# A nanobody against a bacterial GIY-YIG domain-containing protein

This site on a bacterial GIY-YIG domain-containing protein posed a problem of mixed chemistry. Leucines and aromatic rings lay among lysines and asparagines, spread over helices, strands and loops, so a binder had to cover greasy surface without stranding polar groups away from water. Every structure and effect described here was computed, and none rests on a binding measurement.

Target sequence: MFYYTYILLSLKNNSFYIGFTSDLRKRVKQHNSGKSLATKPFRPYKLIFYEAFLNRIDAKKREVYLKSGYGKKTINKLLSKYFCS

Starting nanobody: QVQLQESGGGLVQAGGSLRLSCTTSGFTSSIIIMSWFRQAPGEEREFVGAIDNRNGETYYADSVKGRFTISRDNAKNTFYLQMNSLKTEDTAVYYCAALAREGGSDDNLTLSRYWGQGTQVTVSS

A model of the two together, with the target as the first chain:
């Protein structure tokens, strides 16, 4: 069973949302259906990245890291070609 | 220097169709996402739909799903909004908006959204 750390891009305001889940497809649907207060105002979202971990704590630690200031630099590198000119 | 120009707006009868165009110029990097928004008088700007320019995936607001289609023509640097089965509540100024990388370095990702001037769509009963 895998645990996922994921990144959503708001198509409304270009913001990133970083999250953690054991069921990625269900969680993305929940965000886009308005069931999360944090993401409801900026729907719709596009899933642009995820990582899978066998250990739940590793996935959670990754989420915490990606939300940090250093994590923003990591996101730039992970998605450089997606955002590249 | 970056420009987006909407065209194709006008007056149309309810149940009719209209195709809007968004012609782009001056982008030094590829457009990542092209979005369409609309704004009726006294209302907030509303998301209509988007196309991810990297893989062609499209997204639509529930209010237009099944009636509107977004496409592009790479050779013409143009994005389209095909609007079918128009209703009076579709009356608004329609804007295209491009998400693109501003001329930032590899060390600092800077994204900007660029807007067109808007084109009026009026649907009469």
């Amino acid at each position: 069973m895998f645990y996922y750390t994921y990144i959503l891009l708001s198509l409304k305001n270009n913001s990133f949302y970083i999250g953690f889940t054991s069921d990625l497809r269900k969680r993305v649907k929940q965000h886009n259906s308005g069931k999360s207060l944090a993401t409801k105002p900026f729907r719709p979202y596009k899933l642009i990245f995820y990582e899978a971990f066998l250990n739940r704590i590793d996935a959670k630690k990754r989420e915490v890291y990606l939300k940090s200031g250093y994590g923003k630099k990591t996101i730039n590198k992970l998605l450089s070609k997606y955002f590249c000119s | 220097q970056v420009q987006l120009q909407e065209s194709g707006g006008g007056l149309v009868q309810a149940g009719g169709s209209l195709r809007l165009s968004c012609t782009t110029s001056g982008f030094t990097s590829s457009i990542i996402i092209m979005s369409w928004f609309r704004q009726a008088p006294g209302e907030e700007r509303e998301f209509v739909g988007a196309i991810d320019n990297r893989n062609g995936e499209t997204y639509y607001a529930d209010s237009v799903k099944g009636r509107f289609t977004i496409s592009r023509d790479n050779a013409k640097n143009t994005f389209y909004l095909q609007m079918n089965s128009l209703k009076t509540e579709d009356t608004a100024v329609y804007y295209c908006a491009a998400l693109a990388r501003e001329g930032g370095s590899d060390d600092n990702l800077t994204l900007s959204r660029y807007w067109g001037q808007g084109t009026q769509v009026t649907v009469s009963s």

Numbering runs sequentially along each chain, with no antibody scheme applied. The nanobody met the target through its binding loops, CDR1, CDR2 and CDR3, and some framework. Each step mutated the working design, meaning the best so far, and was judged against it.

## CDR3 and the target's F83

Step 1 combined L109->A, L111->F and R113->I in CDR3, and the predicted effect was strongly negative. Both leucines had rested on target F83, while R113 had hydrogen-bonded to target N14 and the backbone of L11 and K12. The variant could not be placed reliably. Alanine offers less nonpolar surface and an isoleucine side chain cannot hydrogen-bond, so either loss may have contributed.

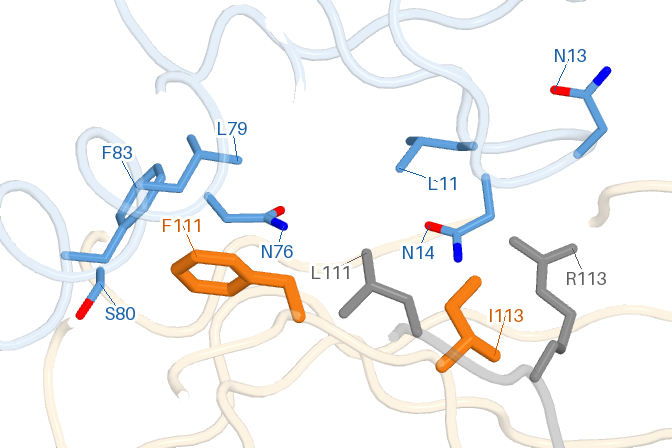
R113->I and L111->F are shown with old side chains in gray, new ones in orange, and target residues including L11, N14 and F83 in blue. Here and below, any dashes link polar atoms that lie close in one sampled model; the text follows the consensus of the predictions, so the two can differ.

## Around the target's K46 and L11

Step 2, E57->D in CDR2, was computed to be about neutral. The shorter acid kept the salt bridge to target K46, suggesting that the flexible lysine could accommodate either length. The working design retained E57.

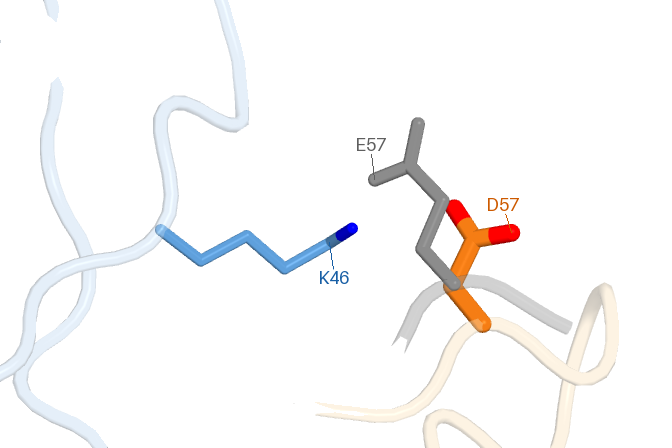
E57->D is shown beside target K46.

Pairing I33->L in CDR1 with E57->D in step 3 had a negative predicted effect. Binder I33 had lain against target L11, and the variant had no dependable pose. Since E57->D alone had been neutral, suspicion fell on the leucine, which branches differently from isoleucine and may have fitted less well.

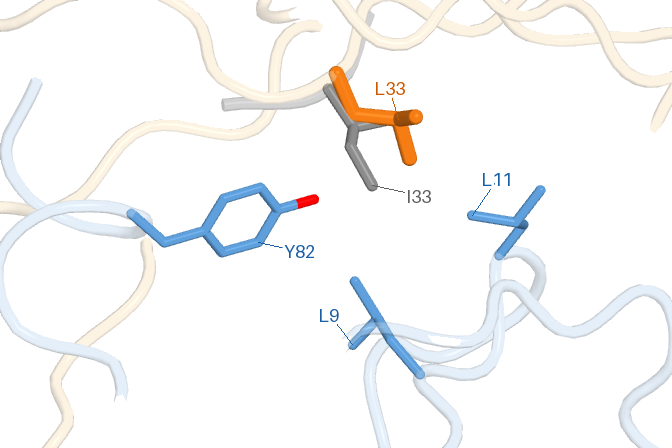
I33->L is shown with target L9, L11 and Y82.

## The helical side of the site

Step 4 brought S29->G and S30->K into CDR1 and L109->E into CDR3, a set computed to be unfavorable. The serines had made little contact, whereas L109 had leaned on target N76 and F83. No trustworthy pose emerged, but a carboxylate beside a phenyl ring was a plausible liability, because charges are costly to strip of water.

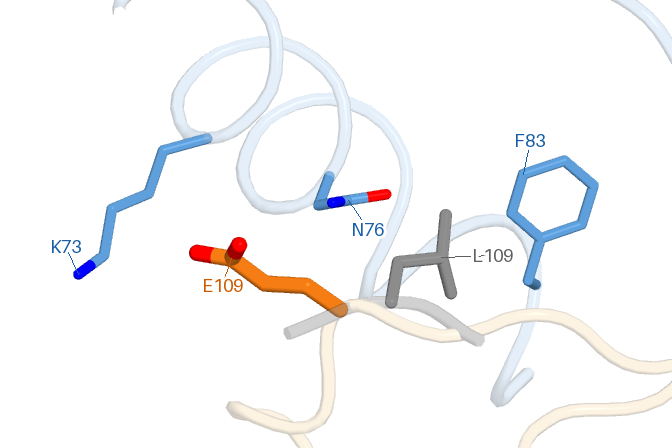
L109->E is shown near target K73, N76 and F83.

For step 5, N108->Y with L109->D, the predicted effect was negative. Binder N108 had only grazed target N76, and the new contacts could not be established. Again an acid had replaced the leucine covering target F83, although the bulky tyrosine might have shared responsibility.

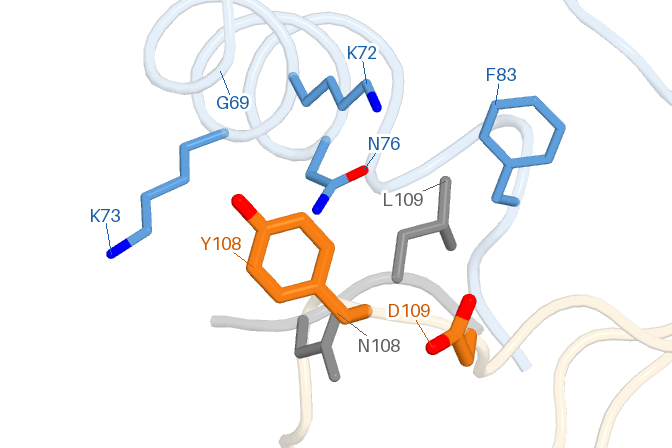
L109->D and N108->Y are laid onto the earlier design's pose, near target K72, K73, N76 and F83.

In step 6, A50->I in CDR2 with R101->E and L109->H in CDR3 was computed to be highly unfavorable. A50 had brushed target L11, and both R101 and L109 had lain against target F83. The variant's position was uncertain. Altered cover for that ring could explain the result, as could crowding near L11.

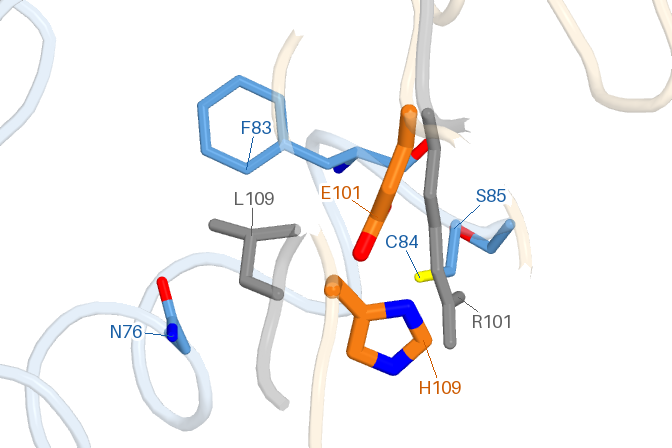
L109->H and R101->E are shown with target N76, F83, C84 and S85.

## The rim and the CDR2 contacts

Step 7 made S29->T and S35->N in CDR1 and D107->Y in CDR3, with a negligible predicted effect. Binder position 29 still had no steady partner, and 107 still skimmed target N76. N35 gained a hydrogen bond to the backbone of target L11 while R113 lost its own, and framework F37 settled against target K12. These changes may have cancelled, and none of the mutations was kept.

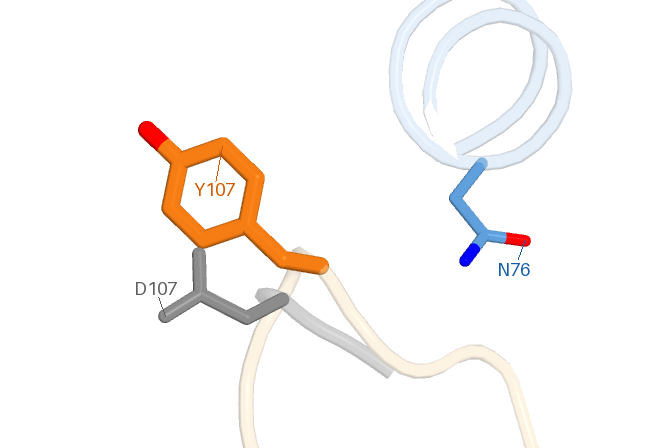
D107->Y is shown beside target N76.

Step 8 put a mutation in each loop, S29->D, N55->S and S112->P, and was computed to be unfavorable. Neither original serine had a lasting contact, and N55 had scarcely reached target K46. With no reliable pose for the variant, the contacts left this unexplained, though proline might have distorted CDR3.

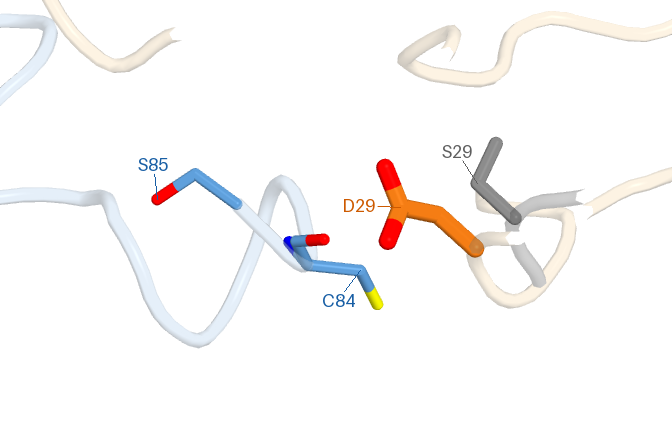
S29->D is shown near target C84 and S85.

The predicted effect of step 9, D52->M in CDR2 with N108->F in CDR3, was negative. D52 had nestled against target K46 and Y82, forming a salt bridge with the first and a hydrogen bond with the second. Methionine could replace neither bond, making it the likelier cause, but the variant's placement was doubtful and the phenylalanine could not be cleared.

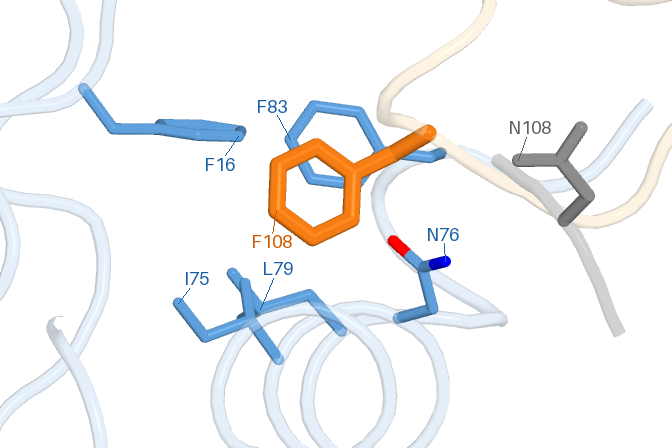
N108->F is overlaid on the earlier design's pose, near target F16, N76, L79 and F83.

## The target's L9 and the surrounding surface

Step 10, the single CDR3 mutation L99->F, was computed to be favorable. Leucine had contacted target N14, and phenylalanine kept that contact while reaching target L9. Binder I33 also met L9, R54 gained a hydrogen bond to the backbone of target K81, and R113 came against target N13 while losing its bond to the L11 backbone. The larger ring probably filled space that leucine had left open. F99 entered the working design.

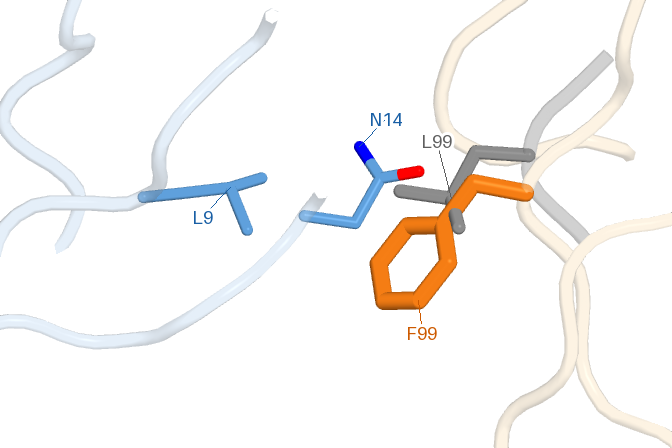
L99->F is shown with target L9 and N14.

With S30->L and F99->T in step 11, the predicted effect was negative. L30 rested on target S85, which serine had only brushed, and L109 picked up target F16. T99 hydrogen-bonded to target N14, but neither it nor I33 reached target L9, and R113 left target N13. The gains apparently did not repay the lost packing, and F99 stayed.

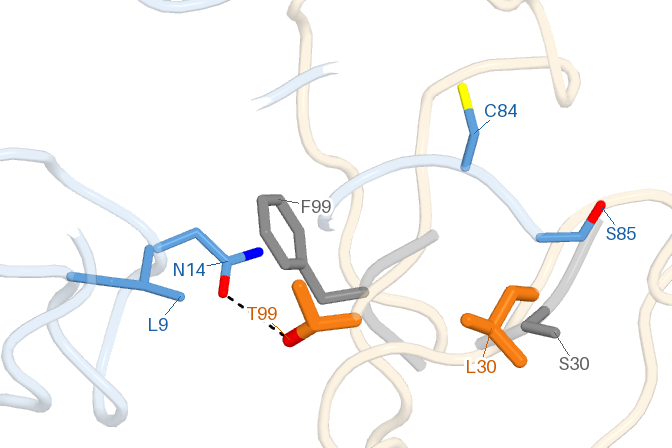
F99->T and S30->L are shown with target L9, N14, C84 and S85.

Step 12 joined N53->W and N55->D in CDR2 to L109->I in CDR3, and the predicted effect was positive. D55 formed a salt bridge with target K46, which asparagine had hardly touched. I109 preserved the packing on target N76 and F83, binder L111 gained target F16, and W53 found no steady partner. The added charge pair and a reseated CDR3 were both plausible causes, and all three mutations were carried forward.

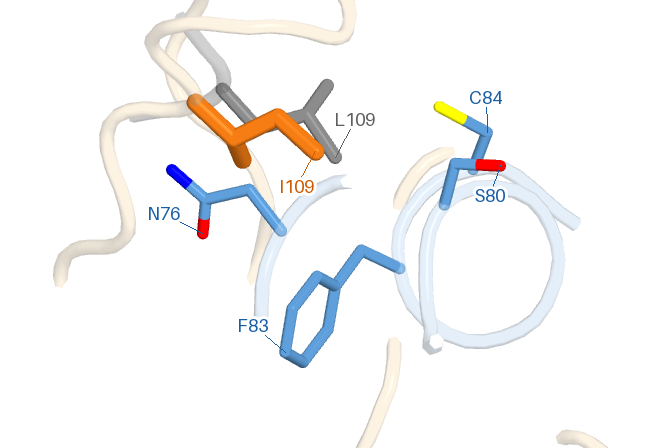
L109->I is shown among target N76, S80, F83 and C84.

I33->V and F99->L together, in step 13, were computed to be strongly unfavorable. V33 still touched target L11 and L99 still touched target N14, but both smaller side chains lost target L9. Packing also lapsed elsewhere, including that of binder D52 on Y82 and L111 on F16. A new backbone hydrogen bond between D107 and target N76 seemed poor compensation for an underfilled hydrophobic patch.

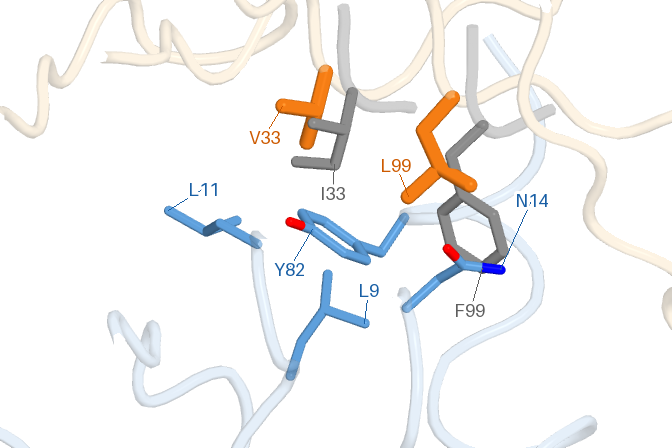
I33->V and F99->L are shown with target L9, L11, N14 and Y82.

Step 14 changed CDR1 through S29->Y, S30->F and I33->P, with a large negative predicted effect. The serines had only skirted the target's C-terminal residues, while I33 had covered target L9 and L11. No convincing pose remained. Proline may have removed that cover and bent the loop, though the new rings could also have interfered.

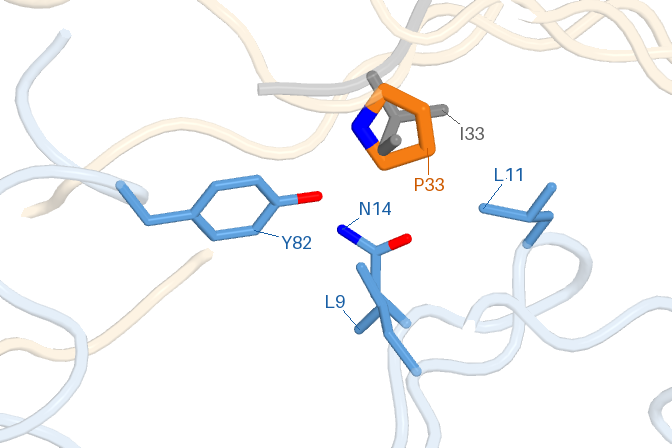
I33->P is shown with target L9, L11, N14 and Y82.

## CDR2 and the target's Y82

In step 15, D52->M with I109->L was computed to be unfavorable. M52 lay against target K46 but gave up the salt bridge and its contact with target Y82. L109 kept the same partners as isoleucine, yet binder I32, F99 and L111 lost target Y82, L9 and F16 respectively. The missing aspartate seemed the main cost, although it was not tested alone.

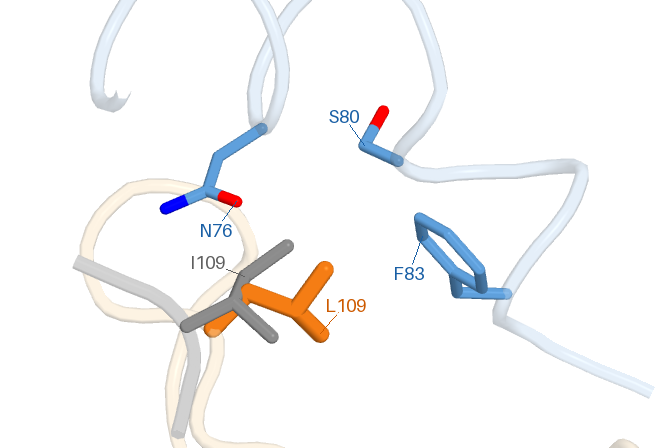
I109->L is shown beside target N76, S80 and F83.

Step 16 combined I33->V, D52->M and F99->L, and its predicted effect was strongly negative. Positions 33 and 99 again fell short of target L9, methionine forfeited the aspartate's polar bonds, and binder I32 and R54 came away from target Y82. Both the nonpolar and the polar parts of the interface appeared to have loosened.

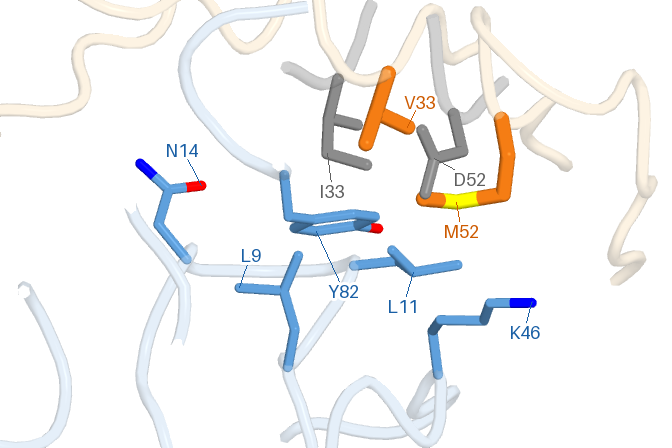
D52->M and I33->V are shown with target L9, L11, K46 and Y82.

For D52->M with R54->Y in step 17, the predicted effect was negative. R54 had hydrogen-bonded to the backbone of target Y82 and F83 and rested on Y82 and S85, whereas tyrosine made only glancing contact. M52 kept just the packing on target K46. Binder I109 gained target S80, but I32 lost Y82 and L111 lost F16. Either mutation could have unsettled the region around Y82.

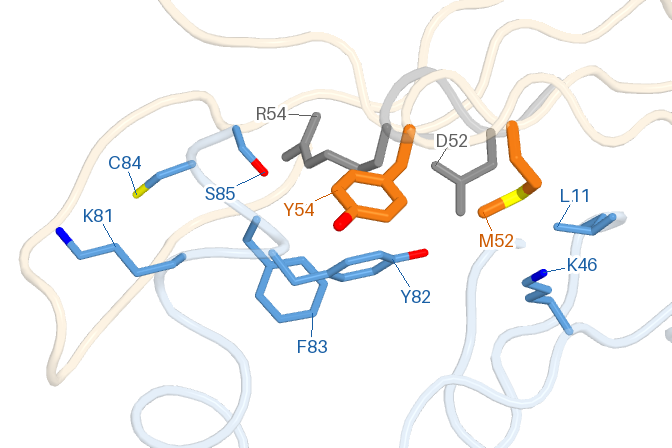
R54->Y and D52->M are shown with target residues including K46, Y82, F83 and S85.

Step 18 paired R54->Y with D107->E and was computed to be favorable. Y54 lacked arginine's hydrogen bonds to the target backbone but packed against target Y82. E107 gave up the aspartate's salt bridge to target K77 and only grazed K73 and N76. With D52 present, the tyrosine may have seated better than in step 17, but the contacts did not clearly explain the gain. Both mutations were kept.

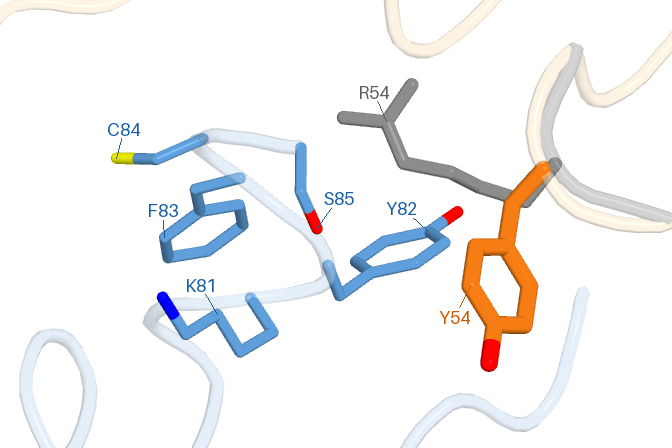
R54->Y is shown beside target K81, Y82, F83, C84 and S85.

## The whole interface

The design from step 18 was the best overall, carrying N53->W, R54->Y, N55->D, L99->F, D107->E and L109->I. It was computed to be far more favorable than the start, with moderate confidence in its modelled interface.

Final nanobody: QVQLQESGGGLVQAGGSLRLSCTTSGFTSSIIIMSWFRQAPGEEREFVGAIDWYDGETYYADSVKGRFTISRDNAKNTFYLQMNSLKTEDTAVYYCAAFAREGGSDENITLSRYWGQGTQVTVSS

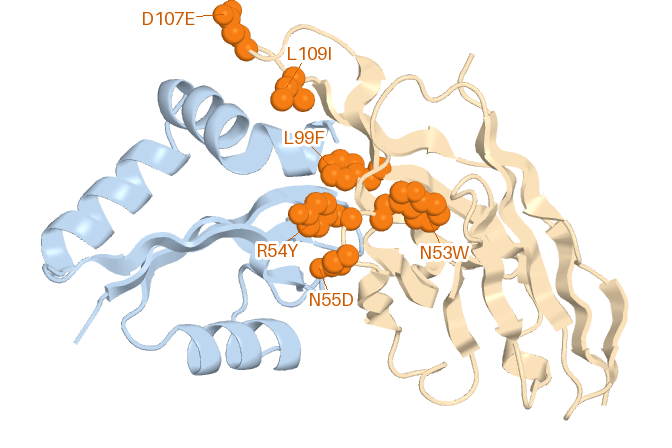
The final complex is shown with the target in pale blue, the binder in pale orange, and side chains that differ from the start as orange spheres.

## What the target wanted from a binder

The predictions favored well-fitted nonpolar cover for target L9 and L11, supplied by binder I33 and F99 with help from framework F47. The aromatic ring at 99 was the only improvement isolated by a single mutation. Target F83 was covered by aliphatic side chains at binder positions 32, 109 and 111, while R113 supplied hydrogen bonds to target K12 and N14.

Around target K46, the predictions favored acids at binder positions 52, 55 and 57, alongside Y59, with either acid serving at 57. D52 also hydrogen-bonded to target Y82, against which binder Y54 could pack.

The computed results argued against smaller side chains at 99, departures from isoleucine at 33, methionine at 52, and small, polar or acidic residues at 109. Those warnings came from combined mutations, so each remains an inference.